The target is a phage tail protein from Thermosporothrix.

Target sequence: MAKAAYSAVIKVGSTIVHDISSVELPFKTDLEETTAFSSSAPGTKTFIPTLRGMETKLSGNWNVGDPGQQALEDAYFGRQLVQLEISPDGVKKYSFDAWIGEYSIKADVSGKIEVEYSVTMNGDVTRA

Starting minibinder sequence: SDQSPAARAARRAEIHMLRGKMANYQSLFRLVRRLYKKSSSKKKRKWYKSQMRIAAARYRADRRRLKEVIAML

The predicted pose of the binder on its target:
Amino acid sequence: MAKAAYSAVIKVGSTIVHDISSVELPFKTDLEETTAFSSSAPGTKTFIPTLRGMETKLSGNWNVGDPGQQALEDAYFGRQLVQLEISPDGVKKYSFDAWIGEYSIKADVSGKIEVEYSVTMNGDVTRA
Amino acid sequence: SDQSPAARAARRAEIHMLRGKMANYQSLFRLVRRLYKKSSSKKKRKWYKSQMRIAAARYRADRRRLKEVIAML
């Protein structure tokens, strides 16, 4: 059985989202420059961390019968905050609230139907 | 039904959501039907037909809910 990258698990609340083949979790903390107040590092910049955020996209194969994909769709159309849990390797879990800001579906020439959801974290992440 | 400003605003928001979902299911149904008609693969045709059936059922459920919410106004 494939592990690691192929073991990714995505949940909306307690509902597993199936058929998503691509996920990234680019957490980012804004840094505010404090160079004007530093006396300990002449000629270099200093910073303090401020706001943390994350924006990502979930992409995969559209499946209208999947309750997890329906939950993401409902969040998009309903402009509702959802609780997400994403495990990139099936072991480490990242839980956060999010807005679903974009929703798109396209078919390619082979007849494969692809879906993409844009995810914006609202608040902070909990790790387990 | 609750006639508070907040409850009425929530009902109007639900109507907007339902109309968006219904339009989306209509567009997806038409897309999948085109793919169904073009495909000679038995496996793909069975999959497309299943997806069309589910999308239509969800459209009808949203339409039923829409009528209920409008009646609460």
């Amino acid at each position: 059985m494939a592990k690691a990258a192929y073991s990714a698990v995505i949940k909306v609340g307690s509902t597993i989202v199936h058929d998503i083949s691509s996920v990234e979790l680019p957490f980012k903390t804004d840094l505010e420059e404090t160079t004007a107040f530093s006396s300990s590092a002449p000629g270099t910049k200093t910073f303090i961390p401020t706001l943390r955020g994350m924006e990502t996209k979930l992409s995969g194969n559209w499946n209208v019968g999947d309750p997890g994909q329906q939950a993401l769709e409902d969040a998009y159309f309903g402009r509702q905050l959802v609780q997400l849990e994403i495990s990139p390797d099936g072991v480490k879990k990242y839980s956060f609230d999010a807005w679903i800001g974009e929703y798109s579906i396209k078919a390619d020439v082979s007849g494969k139907i692809e879906v993409e959801y844009s995810v914006t974290m609202n608040g902070d992440v909990t790790r387990a | 039904s609750d006639q508070s400003p907040a409850a009425r605003a929530a009902r109007r928001a639900e109507i907007h959501m339902l109309r968006g979902k219904m339009a989306n299911y209509q567009s997806l149904f038409r897309l999948v039907r085109r793919l169904y008609k073009k495909s000679s693969s038995k496996k793909k045709r069975k999959w497309y037909k299943s997806q069309m059936r589910i999308a239509a059922a969800r459209y009808r459920a949203d339409r039923r809910r829409l009528k209920e919410v409008i009646a609460m106004l």

All structures here were modeled, and every effect on binding is a computed estimate that no experiment has tested.

The first step made two edits to the binder, K21Q and L31Q, and was predicted to be very harmful. K21 had formed a salt bridge with the target's D74 and leaned against its F77, while L31 had touched target A107. The edited binder could not be placed reliably, so neither edit could be singled out, and the starting design remained the current lead.

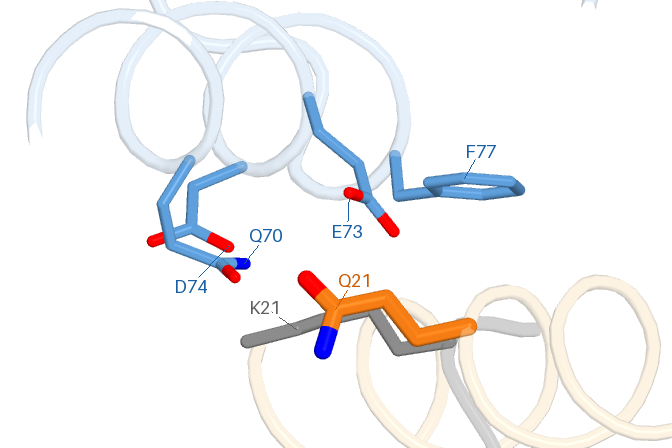
K21Q near target Q70, E73, D74 and F77, with the old side chain in gray, the new one in orange and target residues in blue. Here and below, any dashes link polar atoms that lie close in one sampled model; the text goes by what most predictions agree on, which may be fewer bonds.

R58K, on the binder's second helix, was computed to be strongly unfavorable. The arginine had rested against target V64 and Q70, hydrogen bonding to Q70 and the V64 backbone. With lysine, no trustworthy binding arrangement emerged. Both side chains are positive, so arginine's broad tip, with its several hydrogen bond donors, probably offered something beyond charge.

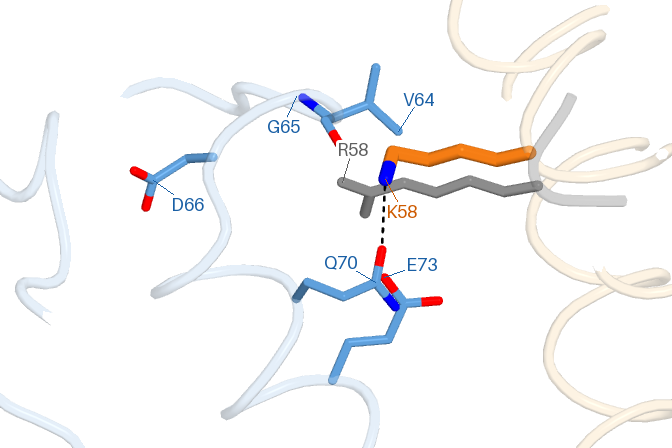
R58K beside target V64, G65, D66, Q70 and E73.

Next came A55L, which was far superior by the score and became the current lead. Alanine at this second-helix position had only grazed target V64, whereas leucine nestled against both V64 and W62. Binder Y25 gave up its own contact with V64, but covering this hydrophobic patch with a larger side chain apparently more than compensated.

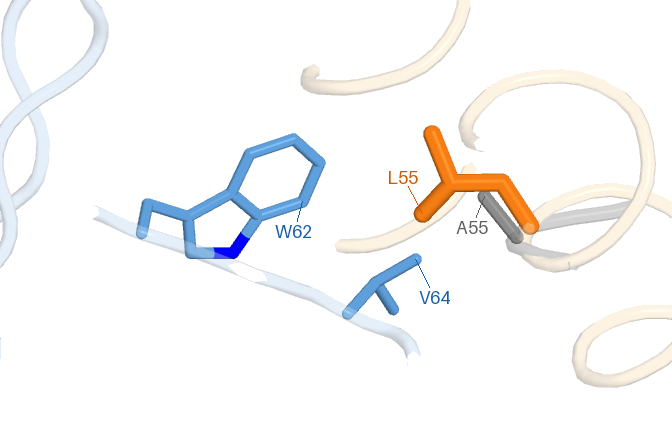
A55L with target W62 and V64.

K21I, on the first helix, was predicted to do considerable harm. Isoleucine kept the contact with target F77 but could not form the salt bridge to D74, and binder N24 stopped resting against target Y103. Hydrophobic contact alone seemed a poor substitute for lysine, which offers both a greasy stem and a charged tip.

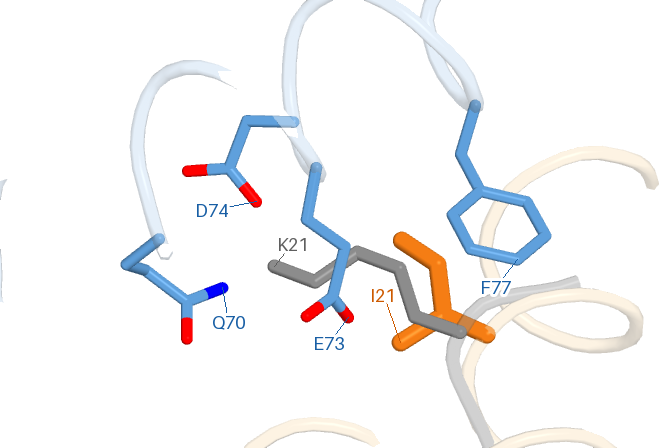
K21I among target Q70, E73, D74 and F77.

Pairing K21M with L31I gave a design far inferior to the current lead by the score. Position 31 only skimmed target A107 before and after. Methionine, like isoleucine, still touched target F77, while the D74 salt bridge and binder N24's packing with target Y103 were lost. The repetition pointed to the missing charge, although L31I may have contributed.

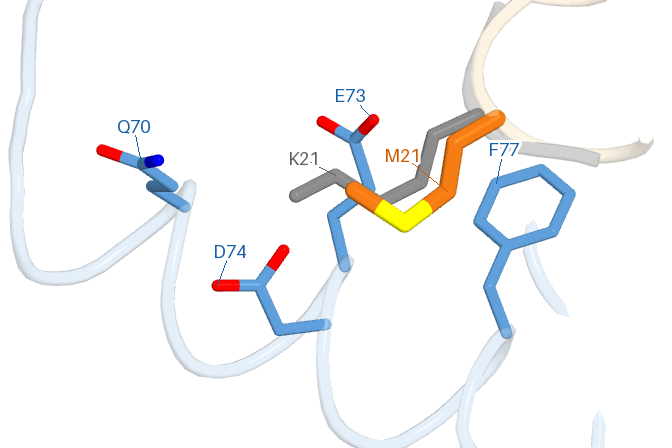
K21M and the target's Q70, E73, D74 and F77.

H16W and L35S, both on the first helix, were together computed to be highly unfavorable. Tryptophan made fuller contact with target R79 than histidine had. Serine traded leucine's contact with target I113 for a hydrogen bond to the G111 backbone. Binder L31 now reached I113, but binder K44 lost its bond to target S110. Lost bulk at 35 was a plausible cause, though not an isolated one.

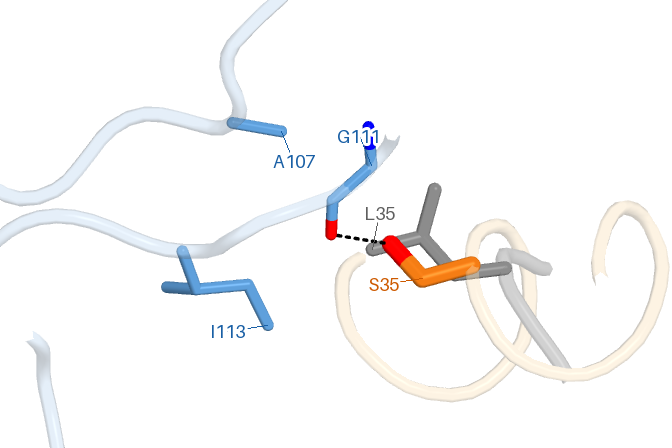
L35S next to target A107, G111 and I113.

A step combining S50N and L55A was predicted to be very harmful. Position 50 had no lasting target contact in either form. Returning to alanine undid leucine's fit against target W62 and V64, and binder W47 and Q51 also lost touch with W62, although Y25 regained V64. This suggested that L55 helped seat its neighbors too.

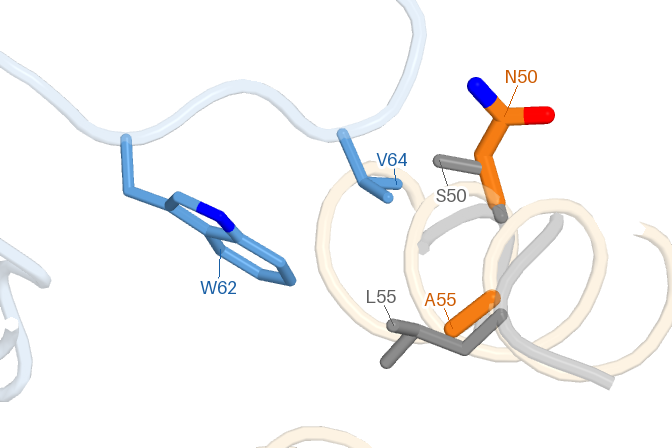
L55A and S50N, shown with target W62 and V64.

R11Y with K44D was inferior by the score. Neither residue at position 11 engaged the target steadily, while aspartate at 44, on the second helix, lost lysine's hydrogen bond to the backbone of target S110. That bond may have mattered, as might the removal of two positive charges.

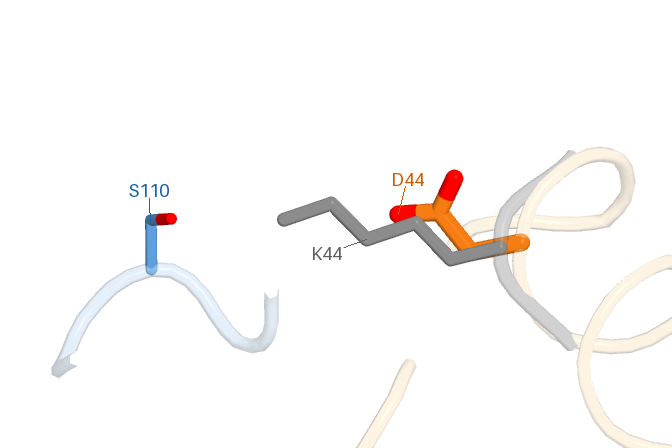
K44D with target S110.

The first-helix edits Y25H and R30Q were computed to be favorable, and both joined L55 in the current lead. Histidine touched and hydrogen bonded to target E73 just as tyrosine had, and position 30 stayed out of the interface. Binder R58 exchanged its bond to the target's V64 backbone for a salt bridge with D74. The smaller ring may have allowed that shift, but neither edit was tested alone.

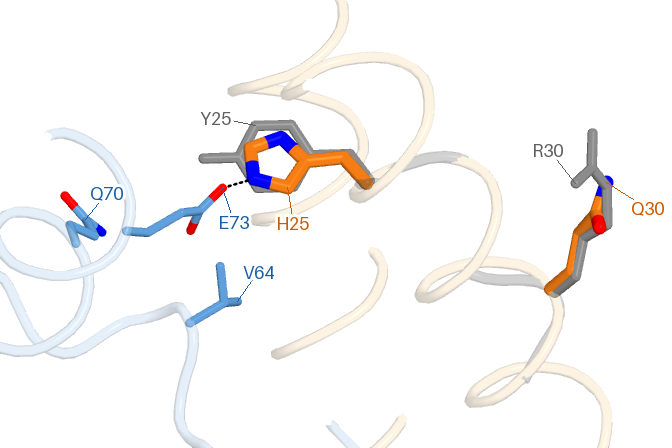
Y25H and R30Q, with target V64, Q70 and E73.

Changing the first helix by N24I and L31M was predicted to be harmful. Isoleucine still met target F77 but lost asparagine's packing and hydrogen bond with Y103. Methionine reached target I113, where leucine had merely brushed A107, and binder M17 slipped off target G78. The new nonpolar contact may not have repaid the loss of Y103.

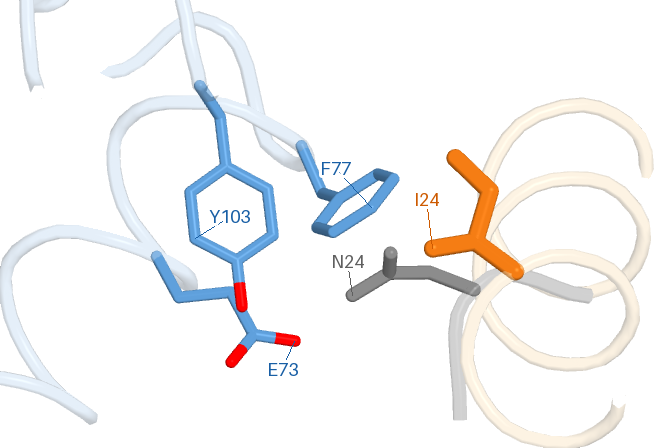
N24I near target E73, F77 and Y103.

A7G plus S50N was predicted to be harmless but no real help, so the current lead stood. Neither position held a steady contact with the target before or after. Binder R58 lost its hydrogen bond to target Q70, which suggested that this particular bond was dispensable.

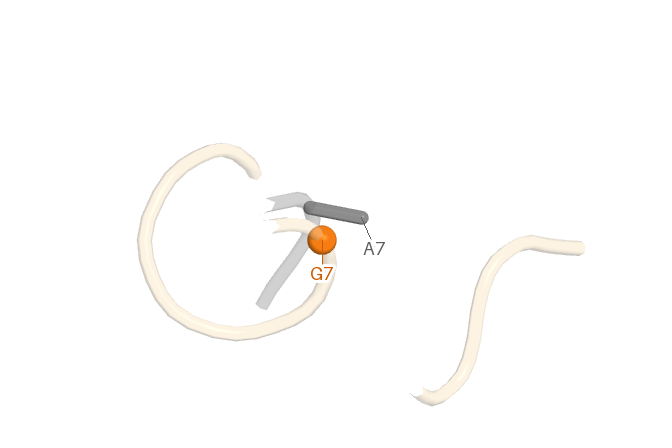
A7G, with no target residue close enough to draw.

The next step, H25E with R58V, was computed to be unfavorable. Glutamate lost histidine's hold on target E73, plausibly because the two acids repelled each other. Valine only grazed target V64 and Q70, without arginine's hydrogen bond to Q70 or salt bridge to D74. Either edit could have made the binder a poorer match for this acidic target helix.

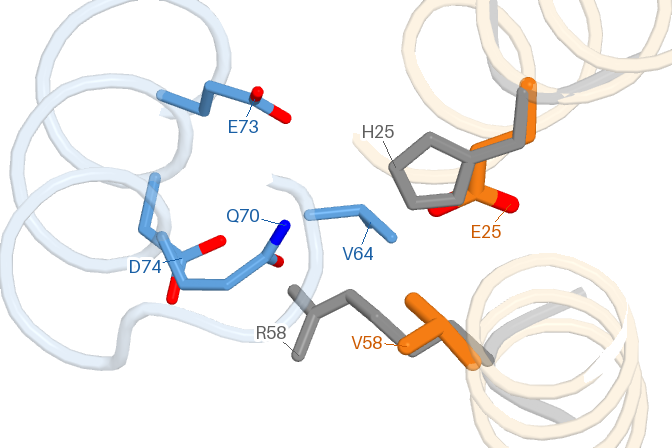
R58V and H25E alongside target V64, Q70, E73 and D74.

G20D and L35Y together were superior by the score, and both were carried into the current lead. Aspartate lay against target F77, which glycine had hardly reached. Tyrosine kept leucine's contact with target I113, spread onto A107 and G111, and hydrogen bonded to the D108 backbone. The wider coverage seemingly outweighed two lost contacts, binder M17 with target G78 and binder K44 with target S110.

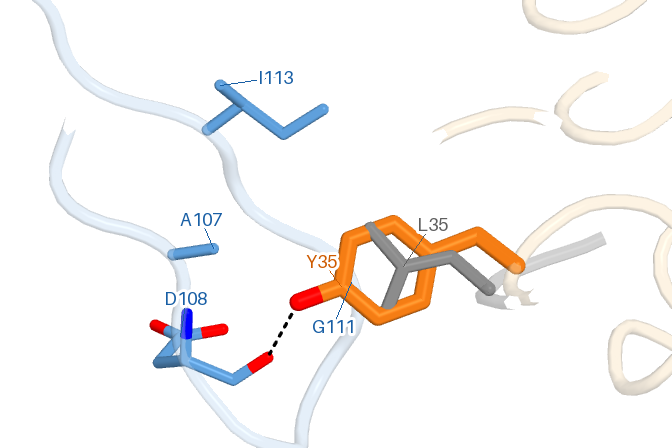
L35Y with target A107, D108, G111 and I113.

For D20E with Q51I, the prediction was one of severe harm. Glutamate preserved the contact with target F77. On the second helix, isoleucine still touched target W62 and V64 but could not make glutamine's hydrogen bonds to N63 and the V64 backbone. Binder N24 also lost target Y103, and H25 no longer pressed against target E73. The target loop likely needed a polar partner, although D20E could share the blame.

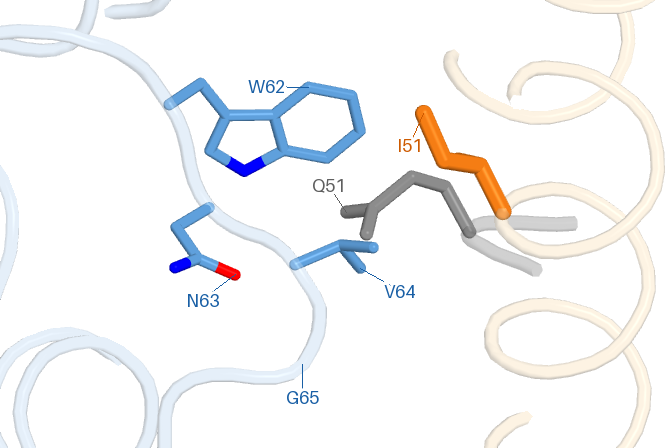
Q51I beside target W62, N63, V64 and G65.

H25D combined with Y35L was inferior to the current lead by the score. Aspartate, like glutamate earlier, failed to engage target E73, and binder R58 lost target Q70 and D74. Leucine touched target G111 and I113 but not A107 or D108, while binder K44 recovered its bond to target S110. Charge repulsion and reduced coverage were both reasonable explanations.

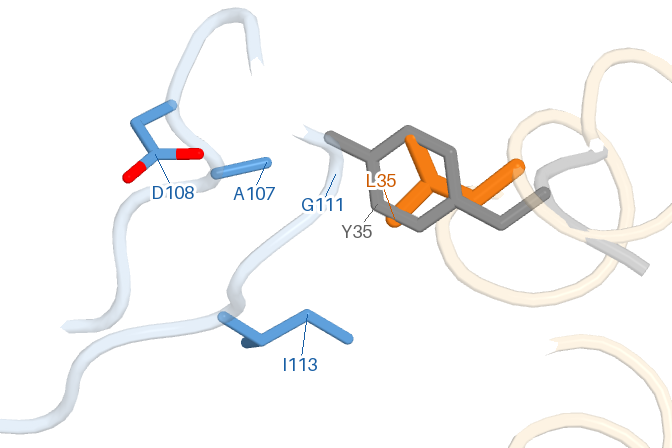
Y35L near target A107, D108, G111 and I113.

Y35A and W47I were computed to be strongly unfavorable as a pair. Alanine lost all of tyrosine's target contacts, and isoleucine, on the second helix, lost tryptophan's contact with target W62. Binder Q51 also shed its hydrogen bonds to target N63 and V64. Removing two large rings probably loosened the fit beyond the edited positions.

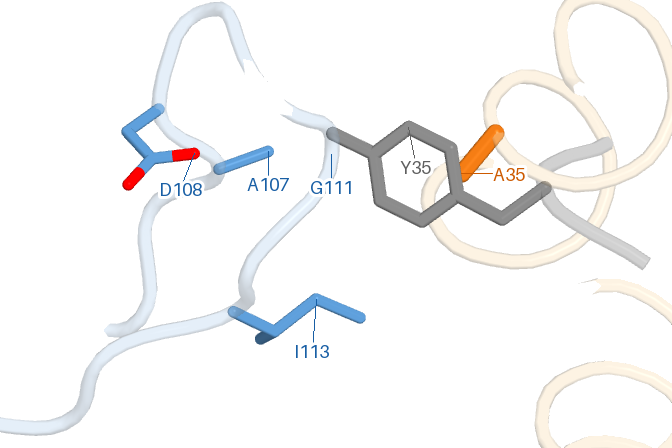
Y35A and the target's A107, D108, G111 and I113.

On its own, Y35F was about level by the score, and the current lead kept tyrosine. Phenylalanine covered the same target residues, A107, G111 and I113, without the hydrogen bond to the D108 backbone, and binder L31 drifted off I113. The ring therefore appeared to matter more than the hydroxyl.

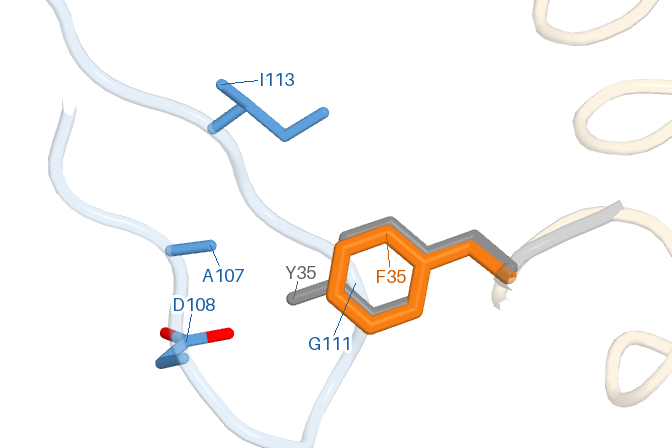
Y35F among target A107, D108, G111 and I113.

M17V with Y35Q was predicted to be harmful. Valine, on the first helix, kept methionine's contact with target F77 and added G78. Glutamine retained only target A107 from the patch that tyrosine had covered. The contacts made the missing ring the likelier cause, though the edits were not separated.

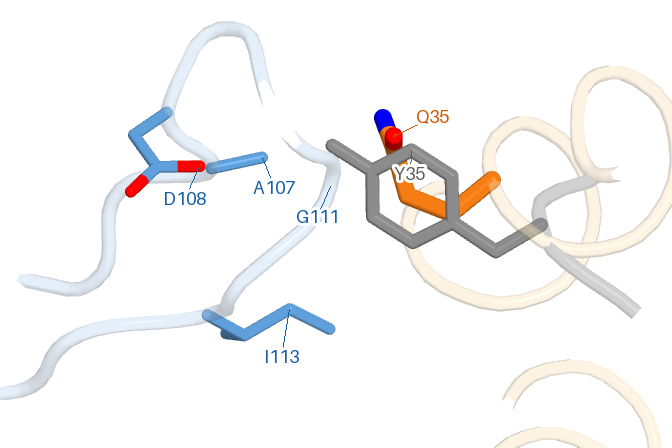
Y35Q alongside target A107, D108, G111 and I113.

V32A together with Y35S was far inferior by the score. Alanine, on the first helix, still touched target W62, but serine met only G111, hydrogen bonding to its backbone. Binder R58 regained target V64, while binder N24, H25 and Q51 lost some of their contact with target Y103, E73 and N63, respectively. Shrinking both side chains may have unsettled the wider interface.

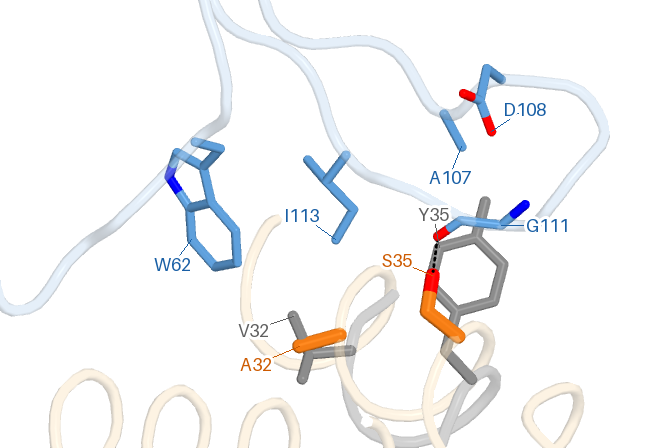
Y35S and V32A with target W62, A107, D108, G111 and I113.

The best design overall carried G20D, Y25H, R30Q, L35Y and A55L. It was far superior to the start by the score, and its interface was modeled with confidence.

Final sequence: SDQSPAARAARRAEIHMLRDKMANHQSLFQLVRRYYKKSSSKKKRKWYKSQMRILAARYRADRRRLKEVIAML

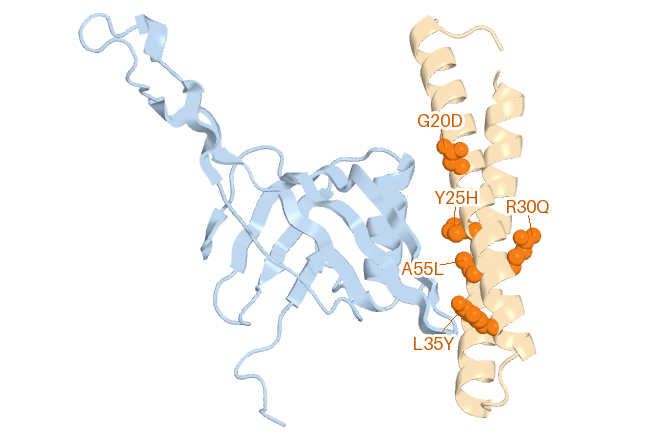
The whole final complex, with the target in pale blue, the binder in pale orange and side chains that differ from the start as orange spheres.

For this target, the predictions favor hydrophobic bulk in two places. One is the loop bearing target W62 and V64, where leucine at binder position 55 gave the only gain traced to a single edit, in a cluster with binder L28, V32, W47 and I54. The other is the patch of target A107, G111 and I113, where tyrosine and phenylalanine at binder position 35 served about equally.

Around these patches, the predictions favor well-matched polar groups. The target's helix carrying Q70, E73 and D74 was best met by binder lysine at 21, histidine at 25 and arginine at 58, with binder M17 and D20 against the nearby target F77. The amides of binder N24 and Q51 supplied hydrogen bonds to target Y103 and to the loop at N63 and V64, though the evidence for these, as for H25 and D20, came from paired edits.

The models argue against uncharged residues at binder position 21, lysine at 58 and alanine at 55. Less directly, they disfavor acids at 25, purely hydrophobic replacements at 24, 51 or 58, and giving up the aromatic rings at 35 and 47.